# Mutational analysis of a nanobody against a small Ras-like GTPase

The surface covered by the nanobody lay mainly near the C terminus of its target, a small Ras-like GTPase from Methanopyri. It comprised a helix, a long loop and a short strand, and mixed hydrophobic with acidic side chains. All structures and binding outcomes were computed, and none rested on an affinity measurement.

Target sequence: MISEDSGSNEDREVKIAVIGPEDAGKTTVVRQLSDKFTTVSPRGKTVGIDFGKCKYYEGVYMFGVPGHLRFKFVMRLGARNADGMILVIDSADPRIDKAVKIYNIVKSVVKNPHRVVVFANKQDLPDALSPEQVGELVKRALGISPPVIGTVAIKGEGLREGLDTLLFQPTYNGTNEIDDIEIKGIR

Starting nanobody: QVQLQESGGGLVQAGGSLRLSCAASEHTDSIIGVGWFRQAPGKEREFVAAIIVRTGSPYYADSVKGRFTISRDNAKRTQYLQMSSLKPEDTAVYYCAARALRRNNGGYVLKFYWGQGTQVTVSS

Folding the sequences together gives this model.
């Protein structure tokens, strides 16, 4: 019994790439969703990959990648084989042209490019576009219509809803296949 | 374990309306989200609509926005899909679905449950 179950169950971890233009709030999103958080920088660099262990679901990990295009290699490394993406947009300064380029880079290296949620972040700012308006910008620029969640990452608002929305989506191939996430541990 | 029972499918004329229901059995799982998918003959199963249970926020595929409304009665553990302005291309088997956090001996599992499906046929 143990040999049949242990291998398959213990291999089921969920990796989520947290992407978007610099200063959109990606680091705050990862930190706020995590009970353990660290940043790993390549040797000799001042930029790194944020790593977070999700506080709501054991076995779910978030990788926040740098948002500046000069770090394309680190961006691809951090997002490689992710099971889904959170695209973080500053609702008061969306920089959608950069978001398009980042999305296309990350899309090429993730396992489930169709599992996307947009965080229309910084909803507390007076000039913030509504989540609906951010979604229209995303649709016009990327040709996709993912769920869009209004967030205020510094206050933790909307973050769990956005994560749950992403996790609800089925796995790659766009079909009916479900993915079971084995969460090991007690607490 | 969650068991899902759909009802309300049938034959309807184009432009008509239909309401699907899906009730969940009693269970100990924490339901994260509920929704509807559909599968037309010769096509892959596709997303239609969902609600995130904790917040009640609805989400729709582009093809049904403005015509379909998903809702949920939490007390009855039942979700509904109100379909209006139906078109022949809406013809499909409609599947109720739920994403749940199921407790097991060593922790938790994120499970995705399907109903058995109910046929919706829209005649021209």
């Amino acid at each position: 019994m143990i040999s049949e179950d242990s291998g398959s169950n213990e291999d089921r971890e969920v990796k989520i790439a947290v992407i978007g233009p610099e200063d959109a709030g990606k680091t705050t999103v990862v930190r706020q969703l995590s009970d353990k958080f660290t940043t790993v920088s390549p040797r000799g660099k001042t930029v790194g990959i944020d790593f977070g262990k999700c506080k709501y679901y054991e076995g779910v990990y978030m990788f926040g990648v740098p948002g500046h295009l000069r770090f394309k290699f680190v961006m691809r490394l951090g997002a490689r084989n992710a099971d889904g993406m959170i695209l973080v947009i500053d609702s008061a300064d969306p920089r959608i042209d950069k978001a398009v380029k980042i999305y296309n880079i990350v899309k090429s290296v993730v396992k489930n490019p169709h599992r996307v949620v947009v965080f229309a972040n910084k909803q507390d700012l007076p000039d913030a576009l509504s989540p609906e308006q951010v979604g229209e910008l995303v649709k016009r620029a990327l040709g996709i219509s993912p769920p869009v969640i209004g967030t205020v990452a510094i206050k933790g608002e909307g973050l769990r809803e956005g994560l749950d929305t992403l996790l609800f989506q089925p796995t790659y191939n766009g079909t009916n296949e479900i993915d079971d996430i084995e969460i090991k541990g007690i607490r | 374990q969650v068991q899902l029972q759909e009802s309300g499918g049938g034959l309807v004329q184009a432009g008509g309306s239909l309401r699907l229901s899906c009730a969940a059995s009693e269970h100990t799982d924490s339901i994260i989200g509920v929704g509807w998918f559909r599968q037309a003959p010769g096509k892959e199963r596709e997303f239609v609509a969902a609600i995130i249970v904790r917040t009640g926020s609805p989400y729709y595929a582009d093809s049904v926005k403005g015509r379909f409304t998903i809702s949920r009665d939490n007390a009855k553990r039942t979700q509904y899909l109100q379909m209006s302005s139906l078109k022949p291309e809406d013809t499909a088997v409609y599947y109720c679905a739920a994403r749940a956090l199921r407790r097991n001996n060593g922790g938790y599992v994120l499970k995705f449950y399907w109903g058995q499906g109910t046929q919706v046929t829209v005649s021209s």

Residues were numbered sequentially along each chain, without an antibody numbering scheme. Each step introduced several mutations into the template, the best design so far, and was compared with it. Residues belong to the binder unless assigned to the target.

## 1. Gly33 and Arg99

According to the structural model, alanine in place of Gly33 and glutamine in place of Arg99 greatly decreased binding. Gly33, in CDR1, had grazed target Phe168. Arg99, in CDR3, had packed against that ring and hydrogen-bonded to the backbone of target Leu167 and Asp179. The variant had no reliable pose, possibly because the shorter, neutral glutamine could not reproduce those bonds.

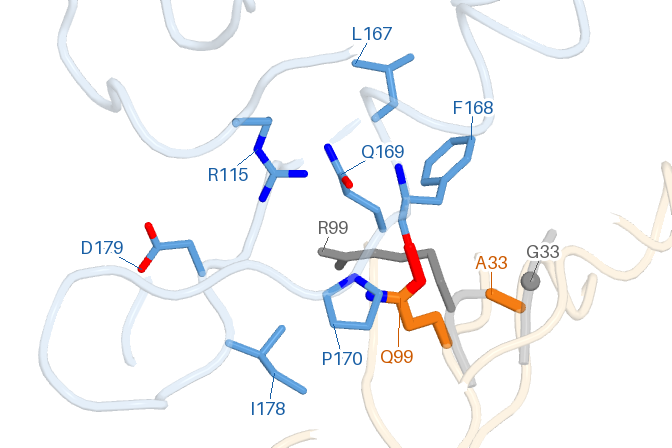
Glutamine in place of Arg99 and alanine in place of Gly33 near target Leu167, Phe168 and Asp179, with old side chains gray, new ones orange and target residues blue. These views use one predicted model apiece and draw its polar contacts as dashes; the text follows the consensus of the predictions, so the two can differ.

## 2. Tyr59 and Arg99

The predicted effect of serine in place of Tyr59 and histidine in place of Arg99 was much weaker binding. Tyr59, in CDR2, had rested on target Ile149 and hydrogen-bonded to target Glu161. No dependable complex emerged, and since both replacements shortened a contacting side chain, either could have been responsible.

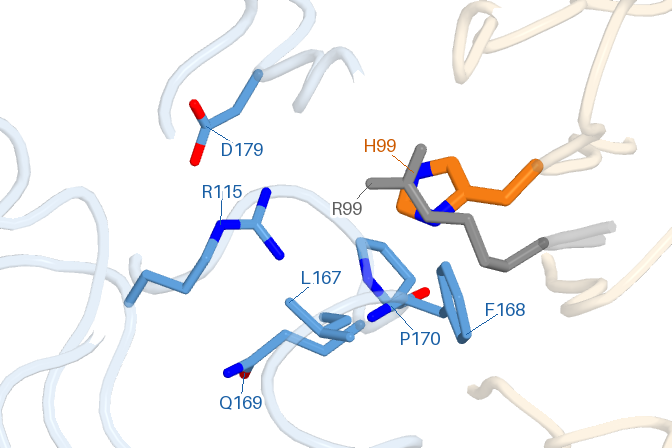
Histidine in place of Arg99, with target Leu167, Phe168 and Asp179.

## 3. Leu101 and Phe112

On computed assessment, valine in place of Leu101 and tyrosine in place of Phe112 seemed to help binding. Both mutations lay in CDR3. Valine kept leucine's contact with target Tyr57. Phe112 had packed on target Phe168 and Ile178, whereas tyrosine lay against target Phe168, Gln169 and Pro170 and hydrogen-bonded to the Phe168 backbone.

The pose shifted, bringing Tyr108 onto target Glu58, while Tyr59 lost its contacts and Arg99 lost its bond to target Asp179. Although neither mutation could be credited alone, the variant became the template.

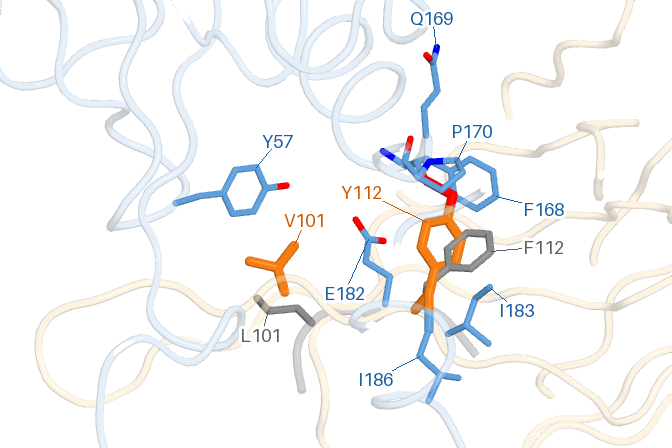
Tyrosine in place of Phe112 and valine in place of Leu101, with target Tyr57, Phe168 and Pro170.

## 4. Arg54, Arg99 and Val101

With glutamine in place of Arg54, valine in place of Arg99 and tyrosine in place of Val101, predicted binding weakened sharply. Arg54, in CDR2, had sat against target Arg160, so glutamine might have relieved repulsion. Valine, however, could form neither Arg99's backbone hydrogen bond nor its salt bridge, by then with target Glu182. Tyrosine also added bulk beside target Tyr57. The binder could not be placed reliably.

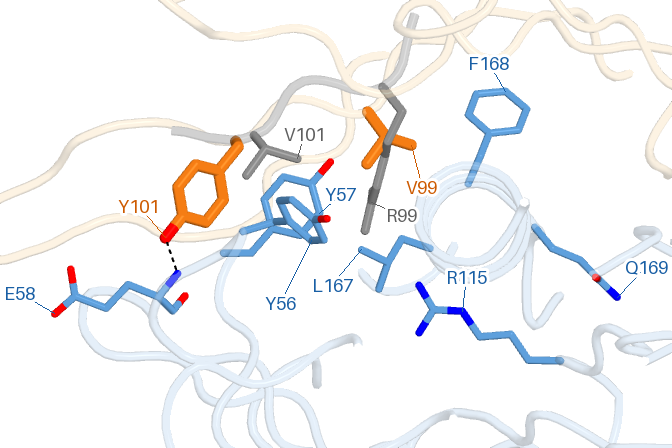
Valine in place of Arg99 and tyrosine in place of Val101, with target Tyr57, Leu167 and Phe168.

## 5. Gly35, Ser57 and Val101

Predicted affinity after introducing aspartate in place of Gly35, threonine in place of Ser57 and leucine in place of Val101 was greatly reduced, and the pose became uncertain. Leucine merely restored a starting residue, and threonine retained the hydroxyl with which Ser57, in CDR2, had bonded to target Glu161. Aspartate was the likelier cause, as it put a charge in CDR1 where glycine had just reached the hydrophobic target Phe168.

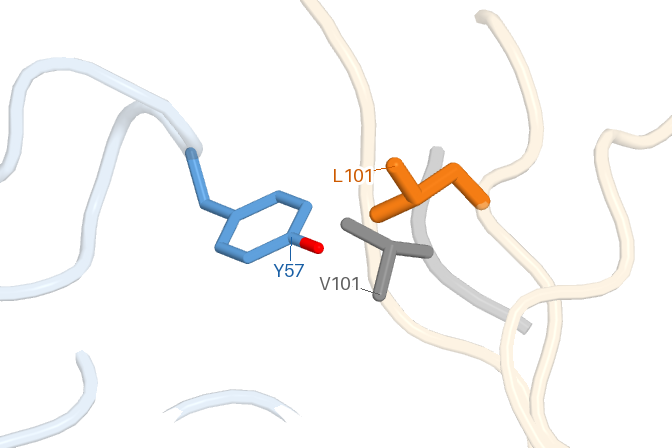
Leucine in place of Val101 beside target Tyr57, with the variant laid onto the earlier design's pose.

## 6. Arg99 and Val109

In the model, phenylalanine in place of Arg99 and tyrosine in place of Val109 severely decreased binding. Val109, in CDR3, had made no persistent contact in this template. No credible pose was found, perhaps because phenylalanine, though suited to packing on target Phe168, offered nothing to the target's Leu167 backbone or Glu182 carboxylate.

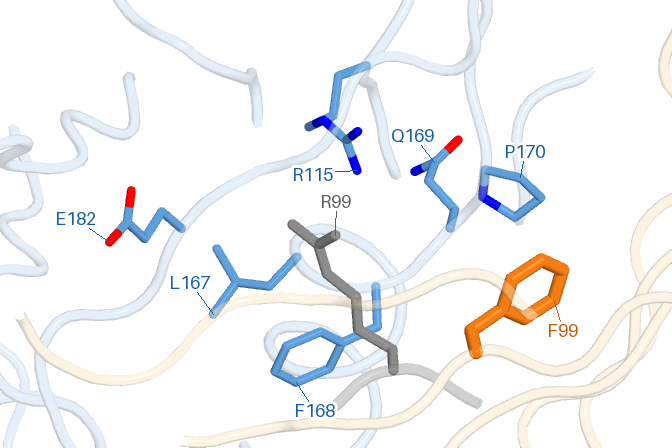
Phenylalanine in place of Arg99, with target Leu167, Phe168 and Glu182.

## 7. Arg99, Tyr108 and Tyr112

The expected effect of tyrosine in place of Arg99, methionine in place of Tyr108 and isoleucine in place of Tyr112 was far weaker binding in the modelled complex. The mutations removed arginine's charge, the CDR3 ring resting on target Tyr57 and Glu58, and the ring covering target Phe168 to Pro170. No well-defined pose remained from which to apportion the loss.

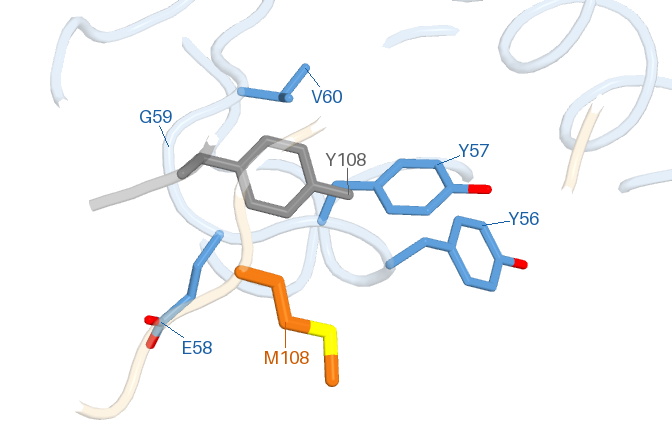
Methionine in place of Tyr108 near target Tyr57 and Glu58, with the variant laid onto the earlier design's pose.

## 8. Asn104, Tyr108 and Tyr112

Glutamine in place of Asn104, arginine in place of Tyr108 and histidine in place of Tyr112 appeared to hurt modelled binding. Position 104, in CDR3, lacked lasting contacts before and after. In a shifted pose, neither Arg108 nor His112 kept the tyrosines' contacts, and framework Trp114 left target Ile178. Tyr59 regained target Ile149 and Glu161, which apparently did not offset the lost aromatic packing.

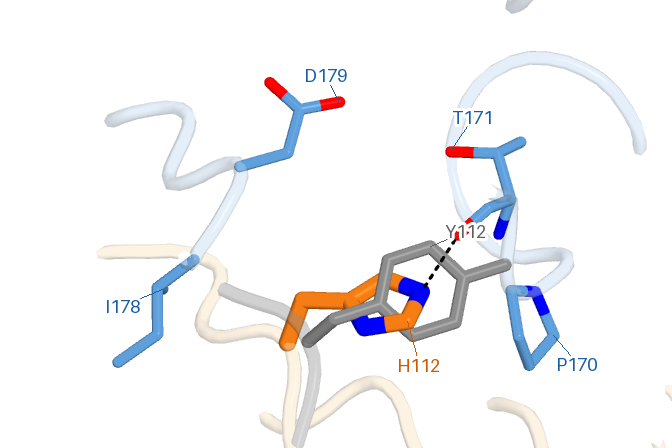
Histidine in place of Tyr112 near target Pro170 and Ile178, with the old binder laid onto the new pose.

## 9. Ile52, Arg99 and Tyr108

With valine in place of Ile52, methionine in place of Arg99 and leucine in place of Tyr108, computed binding weakened drastically and no trustworthy pose remained. Ile52, in CDR2, had packed on Asp164 and Thr165 of the target helix. Both it and Tyr108 gave way to smaller residues. Methionine approximated arginine's length without its polar tip, which suggested that a long side chain alone was insufficient.

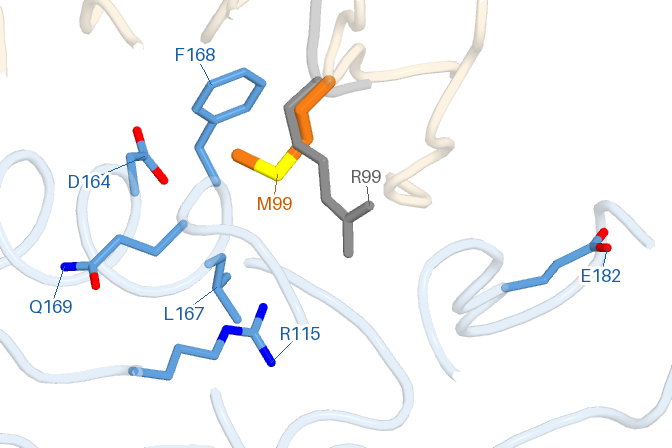
Methionine in place of Arg99, with target Leu167, Phe168 and Glu182.

## 10. Ile31, Arg103 and Tyr112

Predicted affinity after introducing threonine in place of Ile31, lysine in place of Arg103 and phenylalanine in place of Tyr112 was improved. Position 31, in CDR1, made no stable contact in either form, and Lys103, in CDR3, did not keep arginine's salt bridge with target Glu58. Phe112 packed on target Phe168 and Pro170 without tyrosine's hydrogen bond.

As the pose shifted, Tyr108 left target Glu58 and Arg99 bonded to the backbone of target Phe168. Arginine may thus have taken over the hydroxyl's role, although the contacts only partly explained the gain. All three mutations entered the template.

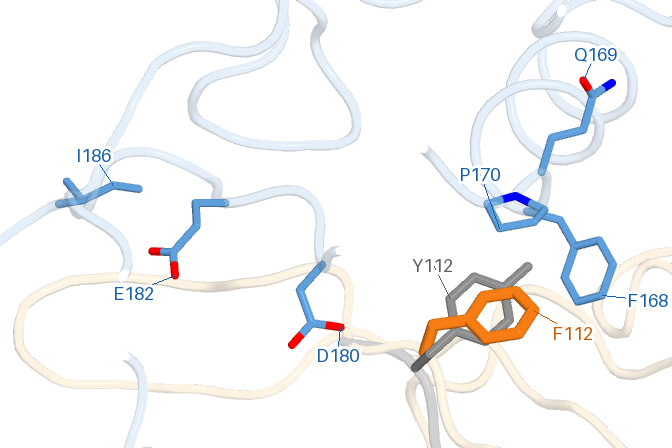
Phenylalanine in place of Tyr112, with target Phe168, Gln169 and Pro170.

## 11. Asn105, Val109 and Leu110

The model indicated that aspartate in place of Asn105, threonine in place of Val109 and glutamate in place of Leu110 greatly decreased binding. Within CDR3, Asn105 had no steady partner, while Val109 now lay on target Asp180 and Glu182. Leu110 had packed among target Leu167, Ile181 and Ile183 and paired its backbone with Ile181. Burying a carboxylate there would be costly, which plausibly explained the absence of a reliable pose.

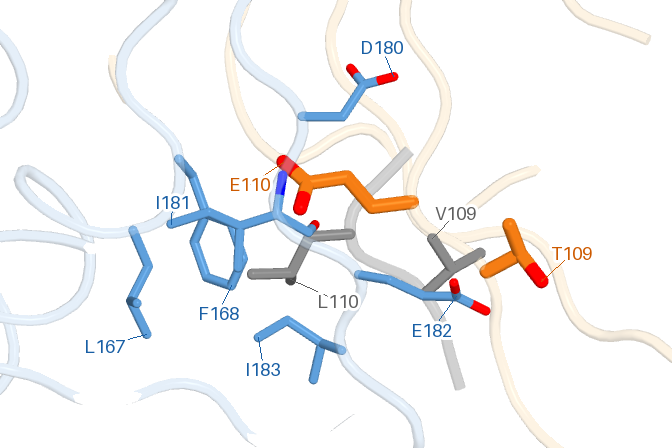
Glutamate in place of Leu110 and threonine in place of Val109, with target Leu167 and Asp180 to Ile183.

## 12. Gly35, Tyr59 and Tyr108

The computed effect of isoleucine in place of Gly35, phenylalanine in place of Tyr59 and asparagine in place of Tyr108 was much weaker binding, with the predicted pose unresolved. Phenylalanine preserved the ring that had rested on target Pro147 and Thr165. Asparagine could in principle keep Tyr108's backbone bond to target Ile183, but hardly its packing there. Like aspartate earlier, isoleucine may have been too large for position 35.

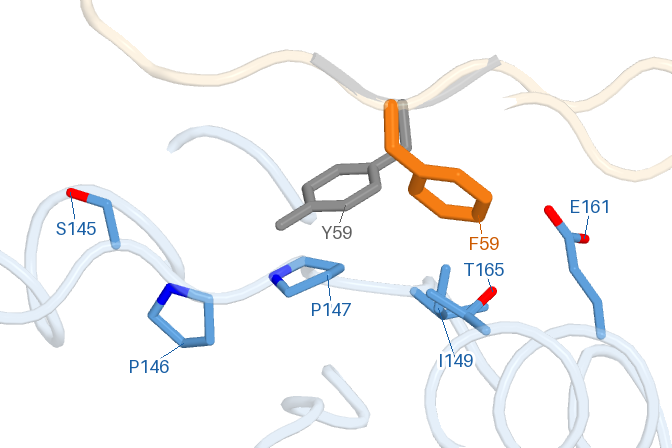
Phenylalanine in place of Tyr59 near target Pro147 and Thr165, with the variant laid onto the earlier design's pose.

## 13. Ser57, Val109 and Phe112

Alanine in place of Ser57, asparagine in place of Val109 and methionine in place of Phe112 seemed to hurt predicted binding severely. Alanine could not hydrogen-bond to target Glu161, and asparagine only brushed the strand on which valine had packed. Methionine still reached target Phe168 and Pro170, and its backbone bonded to target Asp180. The pose nevertheless moved, costing Arg99 its bond to target Phe168 and Tyr108 its packing on target Ile183. Several modest losses may have accumulated.

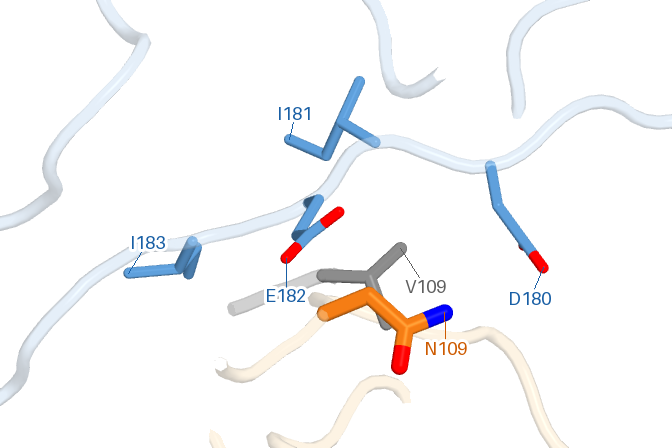
Asparagine in place of Val109, with target Asp180 to Ile183.

## 14. Gly35, Ser57 and Phe112

With asparagine in place of Gly35, threonine in place of Ser57 and leucine in place of Phe112, predicted binding fell steeply and no convincing complex formed. Leucine removed the flat ring from target Phe168 and Pro170. Charged, hydrophobic and polar replacements of Gly35 had now all accompanied large losses, suggesting a lack of space. Threonine at position 57 appeared only alongside such replacements, so its own effect remained unknown.

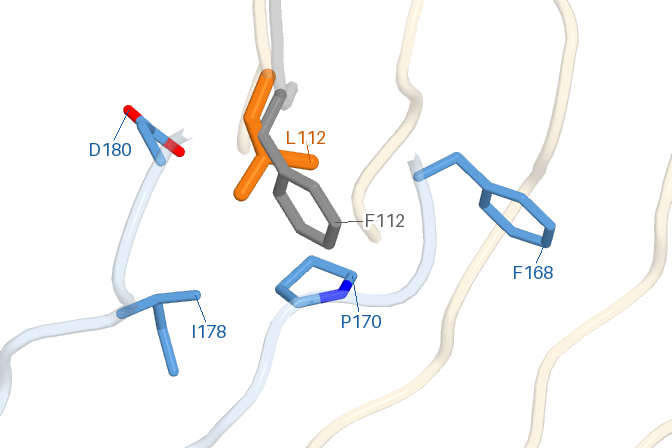
Leucine in place of Phe112, with target Phe168 and Pro170.

## 15. Ile32 and Thr55

Computed affinity after introducing leucine in place of Ile32 and serine in place of Thr55 was improved. In CDR1, Ile32 had touched target Tyr57 and Asp164, whereas leucine packed on target Asp164, Leu167 and Phe168. Its more distant branch point may have suited this hydrophobic patch, although the mutation was not tested alone. Serine, in CDR2, preserved threonine's contact with target Glu161. Phe112 gained packing on target Asp179, and Arg54 lost a salt bridge with target Asp164. Both mutations were carried forward.

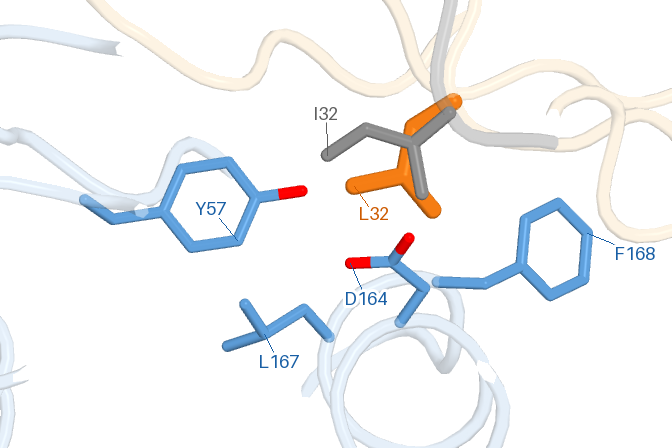
Leucine in place of Ile32, with target Tyr57, Asp164, Leu167 and Phe168.

## 16. Asn105 and Val109

According to the model, serine in place of Asn105 and proline in place of Val109 left binding essentially unaffected. Position 105 remained without a stable partner, and proline gave up valine's packing on target Asp180 and Glu182. In the shifted pose, Arg99 lost its contacts with target Asp179 and Ile181. Leu32, however, reached target Tyr57, and framework Arg45 and Trp114 met target Ile178. These exchanges may have cancelled, and the template was retained.

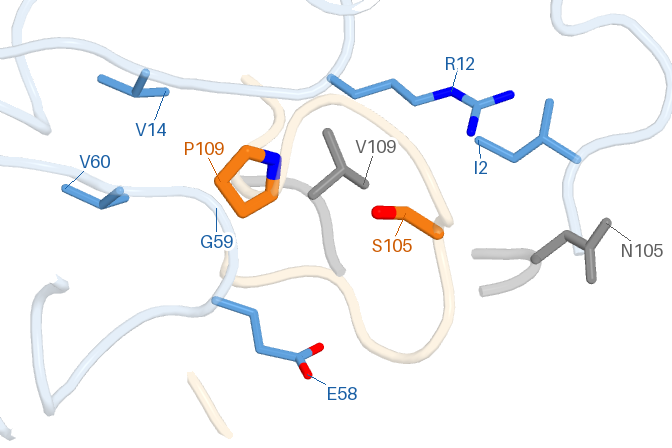
Proline in place of Val109 and serine in place of Asn105, with target Arg12, Val14 and Glu58, and the old binder laid onto the new pose.

## 17. Leu110 and Lys111

The predicted effect of threonine in place of Leu110 and glutamate in place of Lys111 was far weaker binding, with no dependable pose. Threonine, like glutamate earlier, was probably too polar for the patch formed by target Leu167, Ile181 and Ile183. Lys111, in CDR3, had formed a salt bridge with target Asp180, so reversing its charge presumably turned attraction into repulsion.

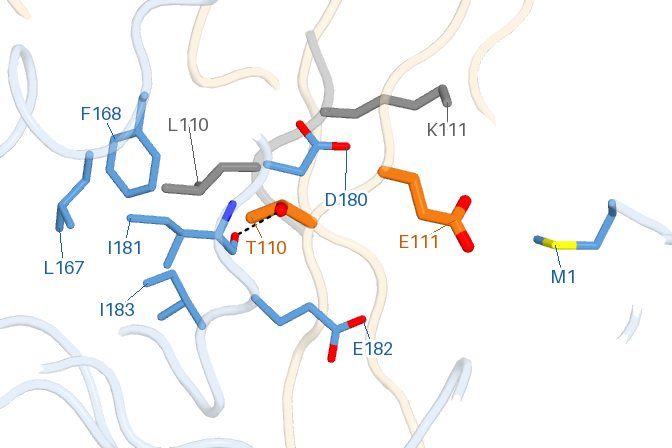
Threonine in place of Leu110 and glutamate in place of Lys111, with target Leu167, Asp180, Ile181 and Ile183.

## The final design and the target's preferences

The best design was that of step 15, which had a confidently modelled interface and was predicted to bind far better than the starting nanobody. It differed from the start at Thr31, Leu32, Ser55, Val101 and Lys103.

Final nanobody: QVQLQESGGGLVQAGGSLRLSCAASEHTDSTLGVGWFRQAPGKEREFVAAIIVRSGSPYYADSVKGRFTISRDNAKRTQYLQMSSLKPEDTAVYYCAARAVRKNNGGYVLKFYWGQGTQVTVSS

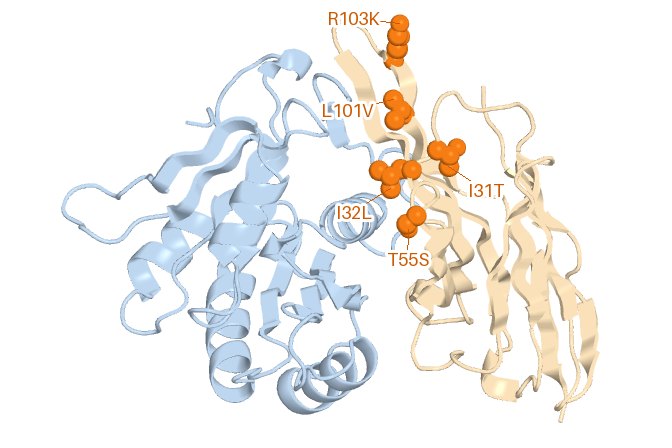
The final complex, with the target pale blue, the binder pale orange and side chains that differ from the start shown as orange spheres.

Because mutations were always combined, individual preferences remained inferences. The predictions favored hydrophobic cover around target Phe168, supplied by Leu32, Phe37, Ala50 and an aromatic residue at position 112, whether phenylalanine or tyrosine. They also favored arginine at position 99, which finally bonded to the target backbone from Leu167 to Gln169 and formed a salt bridge with target Asp179.

Along the target strand, the preferred arrangement paired the backbones of Tyr108 and Leu110 with target Ile183 and Ile181, packed both side chains on hydrophobic surface, and set Lys111 against target Asp180. On the target helix, Ile52 supplied packing and the Ser57 hydroxyl engaged target Glu161. Position 109 tolerated proline, and positions 31, 103 and 105 needed no lasting contact.

The predictions argued against replacing Arg99, enlarging Gly35, making position 110 polar, reversing the charge at 111, or giving up the six-membered rings at 108 and 112.